Q: The target is a cell division protein from Desulfurococcaceae.

Target sequence: MFKRNDPLRKAFETLYTVRLFRDRVSRLYNRLDERKNELRARMLLLESRGESYLAKRYAEETVKLEGLLKNLATIQLVLDKVDIALQHAIVIREFNTLVLELKPLIEDLSKLPLIKNVPEMGLLLADLEESVRELAELQTSPPSITYSAPSTSEVKAVLEEAREALKKRLEPTT

Starting binder: MSPAQRARFDAVDDALAENFAETDEFVRTREQFSPEDRKREMNRLFDVFEDLVDQRQAILAEN

Modelled complex:
């Protein structure tokens, strides 16, 4: 049986890329969460010993880690929804709606400080962006199978939820 | 869809879920594979996936 560059193959590779990205985000989240718990334990010990100045320094670092963990949790939520949308698009073999909705989502993800400042996360997002671009290029052929509007509306709805969650992390004034 | 068609459709969907779960496990363990074995494993997972999607479409087309 032949191996080929078709939309289904590319979509499966895109799903793999999403899952790799999600796995790396999860590993970083767990490492930072463990560090946060260590700092909180040290803070509580120092406070119990009357070392309030030192305890304050650990508290400040804990707050910084909590902010990073919120960004990672948002990225995890977004990637979970992308995974769901991809699985649905794959099953119905309709990728045009998926590609249209993923493009602005990827752009918004690129604005997060974590993506800008952690090279591994930037590379993983770039890999996802390239995979989606290649999938979009394969969609220039006439459609061979068309599913009902409710099927494509589910992809759109799931990705709109992801984008709304991401916008809350990007708002400058709230 | 008849009860028999529904049972076959559900079995294919269960197999797809297993294929996606196996792909996720492969992601988590990819460092344990050589580059050649990663490519081989990806091709195997895709071939199973493609067959299942084709089966799913065939069942839908029976009606």

All structures and outcomes here are computed predictions, judged at the binding interface, rather than measurements.

In the first round, binder Phe20 rests against target Leu15 and Gln87 and has a backbone hydrogen bond with Arg19. What does F20N do to predicted affinity?

A: Nothing meaningful; predicted affinity holds about steady. Asn20 hydrogen-bonds to target Arg19 and Gln87, so polar bonding may make up for the lost ring. The starting binder remains the best design so far.

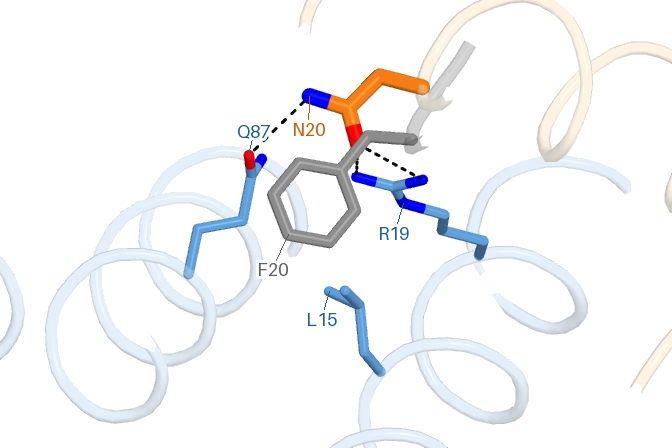
F20N, with the old side chain gray, the new one orange, and target Leu15, Arg19 and Gln87 blue. These views use one predicted model apiece and draw its polar contacts as dashes; some don't hold up in repeat predictions, and the text doesn't count them.

Q: Binder Arg28 has a backbone hydrogen bond with target Arg27, and binder Arg56 lies against target Val91. Does R28E+R56H cost us anything in predicted binding?

A: Yes, a great deal of predicted binding is lost, and both changes are dropped. The variant cannot be placed reliably on the target, so contacts cannot explain the loss.

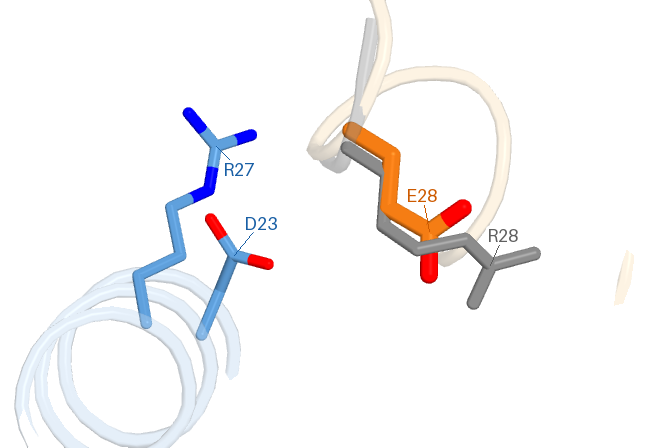
R28E laid onto the earlier design's pose, with target Asp23 and Arg27.

Q: R28H+Q57L replaces the same Arg28, along with binder Gln57, which only grazes target Val91 and Ile145. Does computed binding rise?

A: No, computed binding falls, and the pair is set aside. How this variant sits is uncertain, and either change could be responsible.

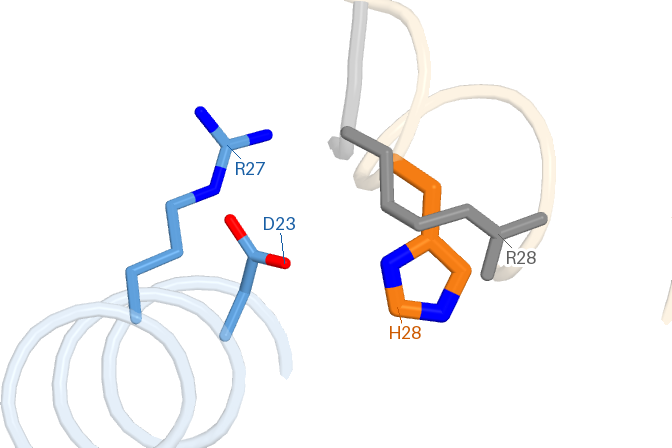
R28H, shown with target Asp23 and Arg27.

Q: On the binder's second helix, Asn43 hydrogen-bonds to target Arg9, and Leu45 leans on target Phe12. Is N43Y+L45K predicted to bind worse than the best design so far?

A: Yes, it is predicted to be far worse and is discarded. No dependable arrangement emerges. Putting a charged lysine beside the target's nonpolar Phe12 may be costly, though the bulky tyrosine could also contribute.

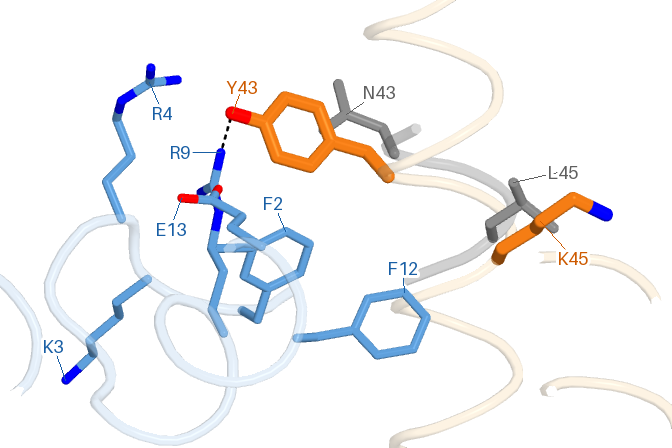
N43Y+L45K, with target residues including Arg9, Phe12 and Glu13.

Q: Binder Arg30 hydrogen-bonds to target Tyr16 but sits near the like charge of target Arg24, while binder Arg56 contacts target Val91. Does R30M+R56L reduce modelled affinity?

A: Yes, it reduces modelled affinity sharply, so both arginines stay. The variant's placement is unresolved. Any relief from charge repulsion may be outweighed by losing what the arginines provide.

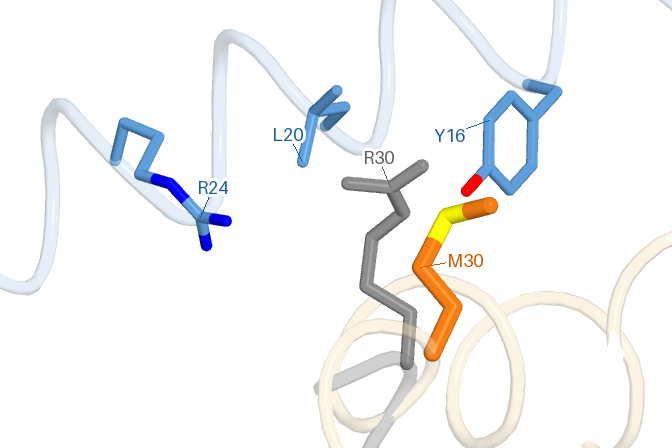
R30M laid onto the earlier design's pose, with target Tyr16, Leu20 and Arg24.

Q: Binder Asn43 bonds to target Arg9, and binder Asp54 forms a salt bridge with target Arg93. Is N43W+D54Q expected to be a weaker or stronger partner?

A: Weaker, it appears from the prediction, and it is not kept. Its contacts are uncertain. Tryptophan may be too large for asparagine's polar role, but the two changes cannot be separated.

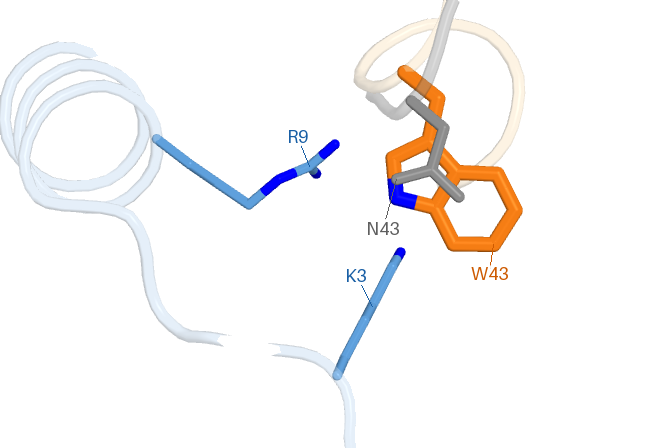
N43W, shown with target Lys3 and Arg9.

Q: Binder Glu31 forms a salt bridge with target Arg24, while binder Glu50 sits near another negative charge, target Asp6. What does E31I+E50L do to predicted affinity?

A: It lowers predicted affinity greatly, so both glutamates stay. There is no trustworthy picture of this complex. Plausibly, giving up the salt bridge costs more than easing the repulsion returns.

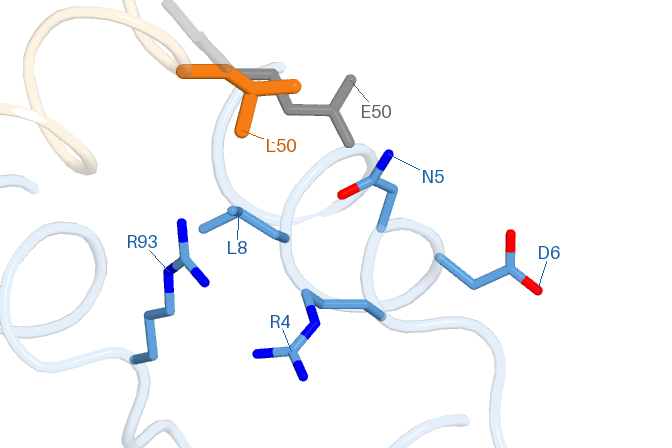
E50L, with target residues including Asp6, Leu8 and Arg93.

Q: Binder Val27 nestles among target Tyr16, Arg19, Leu20 and Asp23, and binder Phe46 lies against target Leu8, Arg9 and Phe12. Does V27I+F46Y cost us anything in computed binding?

A: Yes, computed binding is lost, and the pair is dropped. The binder's position is uncertain. The changes add only a carbon and a hydroxyl, so at least one site may have little room to spare.

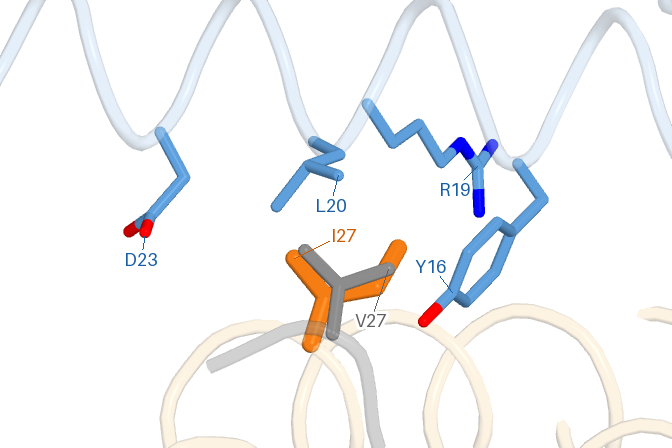
V27I, shown with target Tyr16, Arg19, Leu20 and Asp23.

Q: On the binder's first helix, Asp14 has no lasting contact with the target, and Phe26 rests on target Tyr16. Does predicted binding rise after D14R+F26H?

A: Yes, predicted binding rises, making this the best design so far. His26 still rests on target Tyr16 and now hydrogen-bonds to it, while Arg14 finds no steady partner. Elsewhere, binder Gln57 gains a hydrogen bond to the backbone of target Val91, and binder Met42 loses contact with target Phe12. A ring that can also hydrogen-bond plausibly suits tyrosine, though the charge reversal at position 14 may contribute.

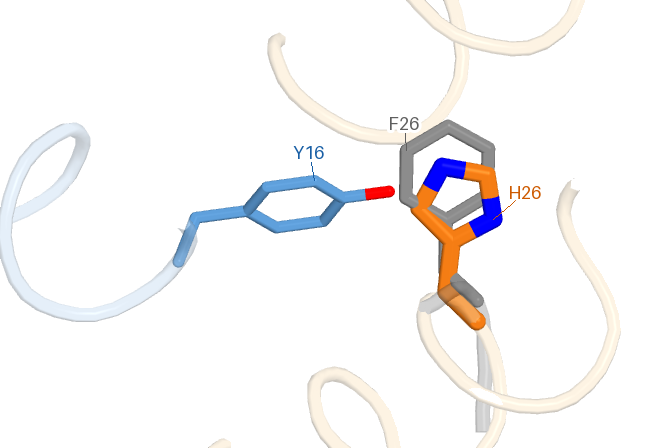
F26H, shown with target Tyr16.

Q: On that new design, H26G+V27F replaces the binder histidine bonded to target Tyr16 and the valine among target Tyr16, Arg19, Leu20 and Asp23. Is the variant predicted to bind worse?

A: Yes, the prediction is far worse, and neither change is kept. No reliable fit emerges. Glycine removes the ring and tends to loosen helices, while phenylalanine may overfill the valine's space.

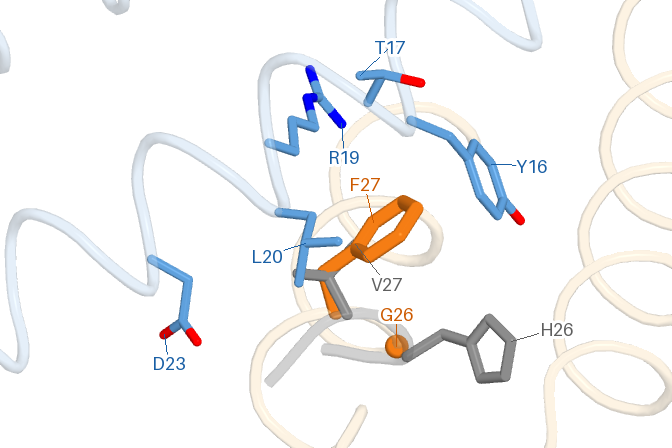
H26G+V27F, with target residues including Tyr16, Arg19 and Leu20.

Q: Binder His26 touches and bonds to target Tyr16, and binder Val53 lightly brushes target Ile90, Val91 and Arg93. Does H26Y+V53K reduce computed affinity?

A: Yes, it reduces computed affinity steeply, and the pair is discarded. The bound geometry is unclear. Tyrosine may be too long to reproduce histidine's bond, and lysine may be unwelcome beside nonpolar residues and a positive arginine.

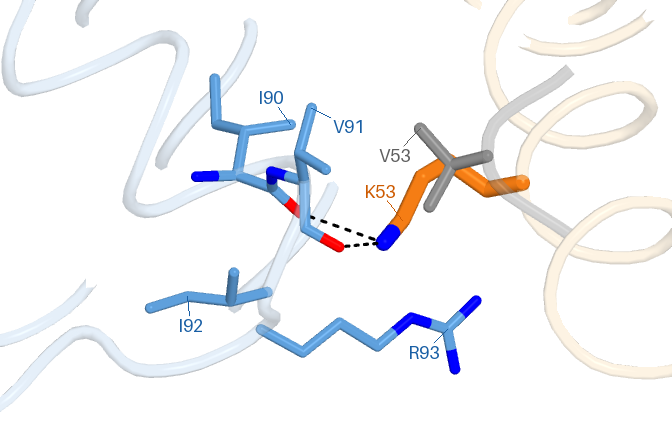
V53K, shown with target Ile90, Val91, Ile92 and Arg93.

Q: Binder Met42 now contacts target Tyr16, and binder Asp54 has its salt bridge with target Arg93. Is M42Y+D54T expected to be a weaker or stronger partner?

A: Much stronger, it appears from the prediction, and it becomes the best design so far. Tyr42 lies against both Phe12 and Tyr16 of the target, while Thr54 has no consistent contact. Binder Leu45 eases off target Phe12, and binder Phe46 off target Leu8. An aromatic ring spanning the target's rings is a likely reason for the gain, although neither change is tested alone. The salt bridge seems dispensable here.

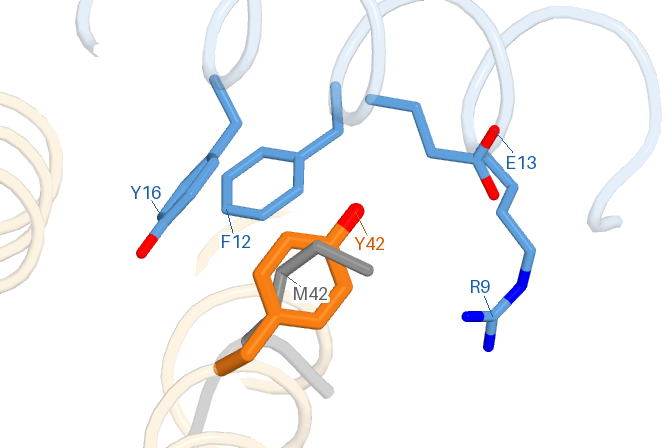
M42Y, shown with target Arg9, Phe12, Glu13 and Tyr16.

Q: Binder Arg28 retains its backbone hydrogen bond with target Arg27, and binder Leu45 now only skims target Phe12. What does R28L+L45M do to modelled affinity?

A: It lowers modelled affinity greatly and is set aside. Leu28 merely grazes target Asp23 and Arg27, without the hydrogen bond, and Met45 skims target Phe12 as leucine does. The missing bond may matter, but these small shifts hardly explain so large a drop.

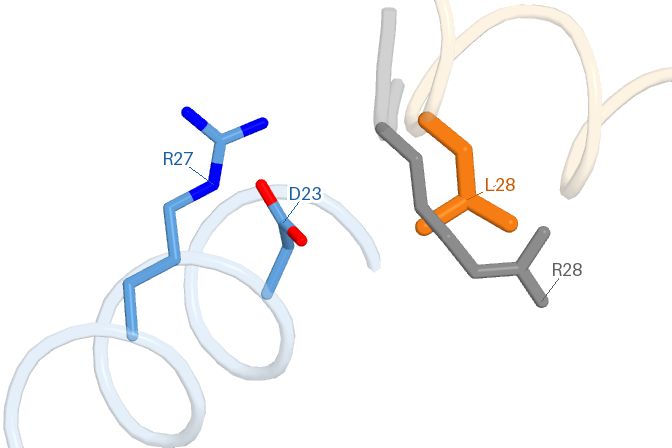
R28L, shown with target Asp23 and Arg27.

Q: Binder Tyr42 spans target Phe12 and Tyr16, and binder Phe46 meets target Arg9 and Phe12. Does Y42A+F46Y cost us anything in predicted binding?

A: Yes, much predicted binding is lost, so neither change stays. Ala42 scarcely reaches target Phe12, while Tyr46 keeps the phenylalanine's partners. Binder Asn43 gains a hydrogen bond to target Arg9, and binder Arg30 loses its bond to target Tyr16. Removing the ring at position 42 probably leaves a gap, but F46Y appears in an earlier losing pair and may share the blame.

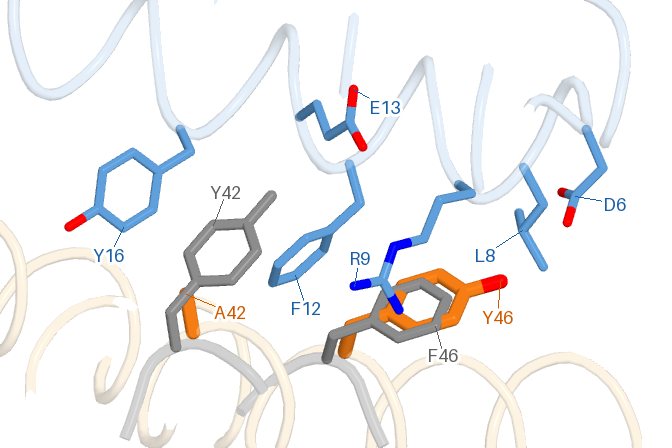
Y42A+F46Y, with target residues including Arg9, Phe12 and Tyr16.

Q: Binder Phe49, on the second helix, presses against target Leu8, Phe12 and Ile90. Does computed binding rise after F49L?

A: Yes, computed binding rises, and this is now the best design so far. Leu49 keeps target Phe12 and Ile90 but gives up Leu8. On the binder's first helix, Leu16 now reaches target Val91, and Phe20 reaches target Ile90 and Val91. Meanwhile, binder Val27 loses target Asp23, binder Val53 loses target Leu8, and binder Arg30 loses its bond to target Tyr16. The smaller, still nonpolar leucine may let the first helix settle closer to the target's Ile90 and Val91.

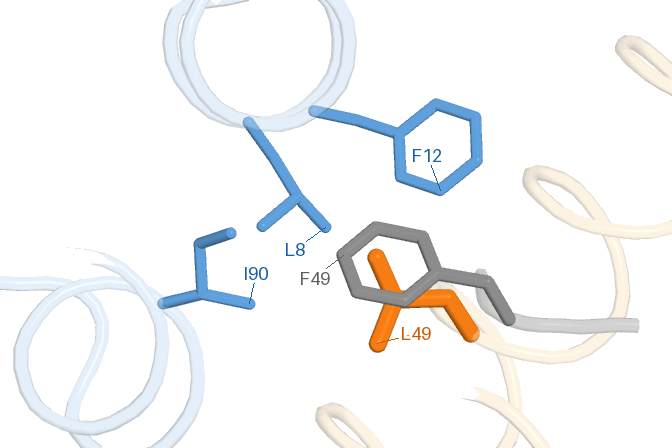
F49L, shown with target Leu8, Phe12 and Ile90.

Q: Binder Arg28 still has its backbone bond with target Arg27, and binder Leu45 still skims target Phe12. Is R28A+L45H predicted to bind worse than the best design so far?

A: Yes, it is predicted to be worse and is dropped. Ala28 keeps the backbone bond and His45 brushes target Phe12, so the contacts do not explain the decline.

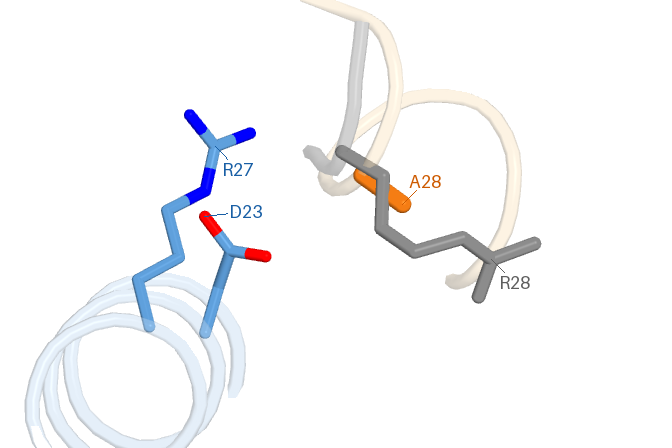
R28A, shown with target Asp23 and Arg27.

Q: Which design comes out best overall?

A: The one carrying D14R+F26H+M42Y+F49L+D54T. It is predicted to bind far better than the start, and its interface is modelled with confidence.

Its sequence: MSPAQRARFDAVDRALAENFAETDEHVRTREQFSPEDRKREYNRLFDVLEDLVTQRQAILAEN

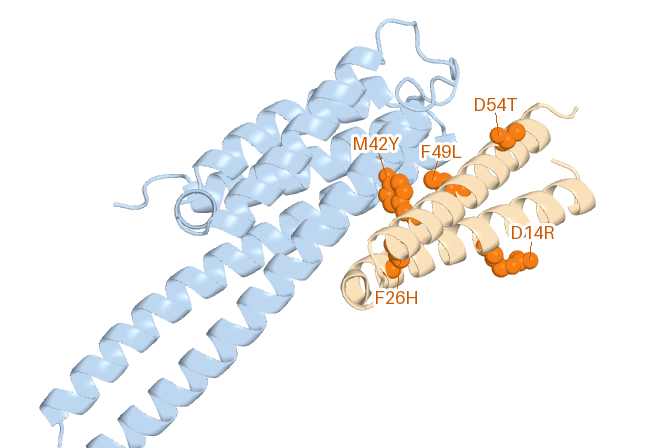
The whole final complex, with the target pale blue, the binder pale orange and the side chains that differ from the start as orange spheres.

Q: What does this target want from a binder?

A: The predictions favor close cover of the target's Phe12 and Tyr16. On the binder, that means an aromatic Tyr42 spanning both, a hydrogen-bonding ring at His26, a compact Val27 and a nonpolar ring at Phe46. They favor leucine over phenylalanine at position 49, the only gain traced to a single change. Binder Leu16, Phe20, Leu49, Val53 and Arg56 together cover the target's Ile90 and Val91, although asparagine does about as well at position 20 in the starting design.

Around that core, the favored design meets the target's arginines with acidic or polar partners: binder Asp24 with target Arg22, binder Glu31 with target Arg24, and binder Asn43 with target Arg9. It also keeps binder Arg28, since every variant replacing it fares worse.

The predictions argue against glycine or tyrosine at binder position 26, larger residues at 27, alanine at 42, bulky rings at 43, tyrosine at 46, and lysine at 45 or 53. Each of these cautions, like the case for Arg28, rests on paired changes and is tentative for any one position.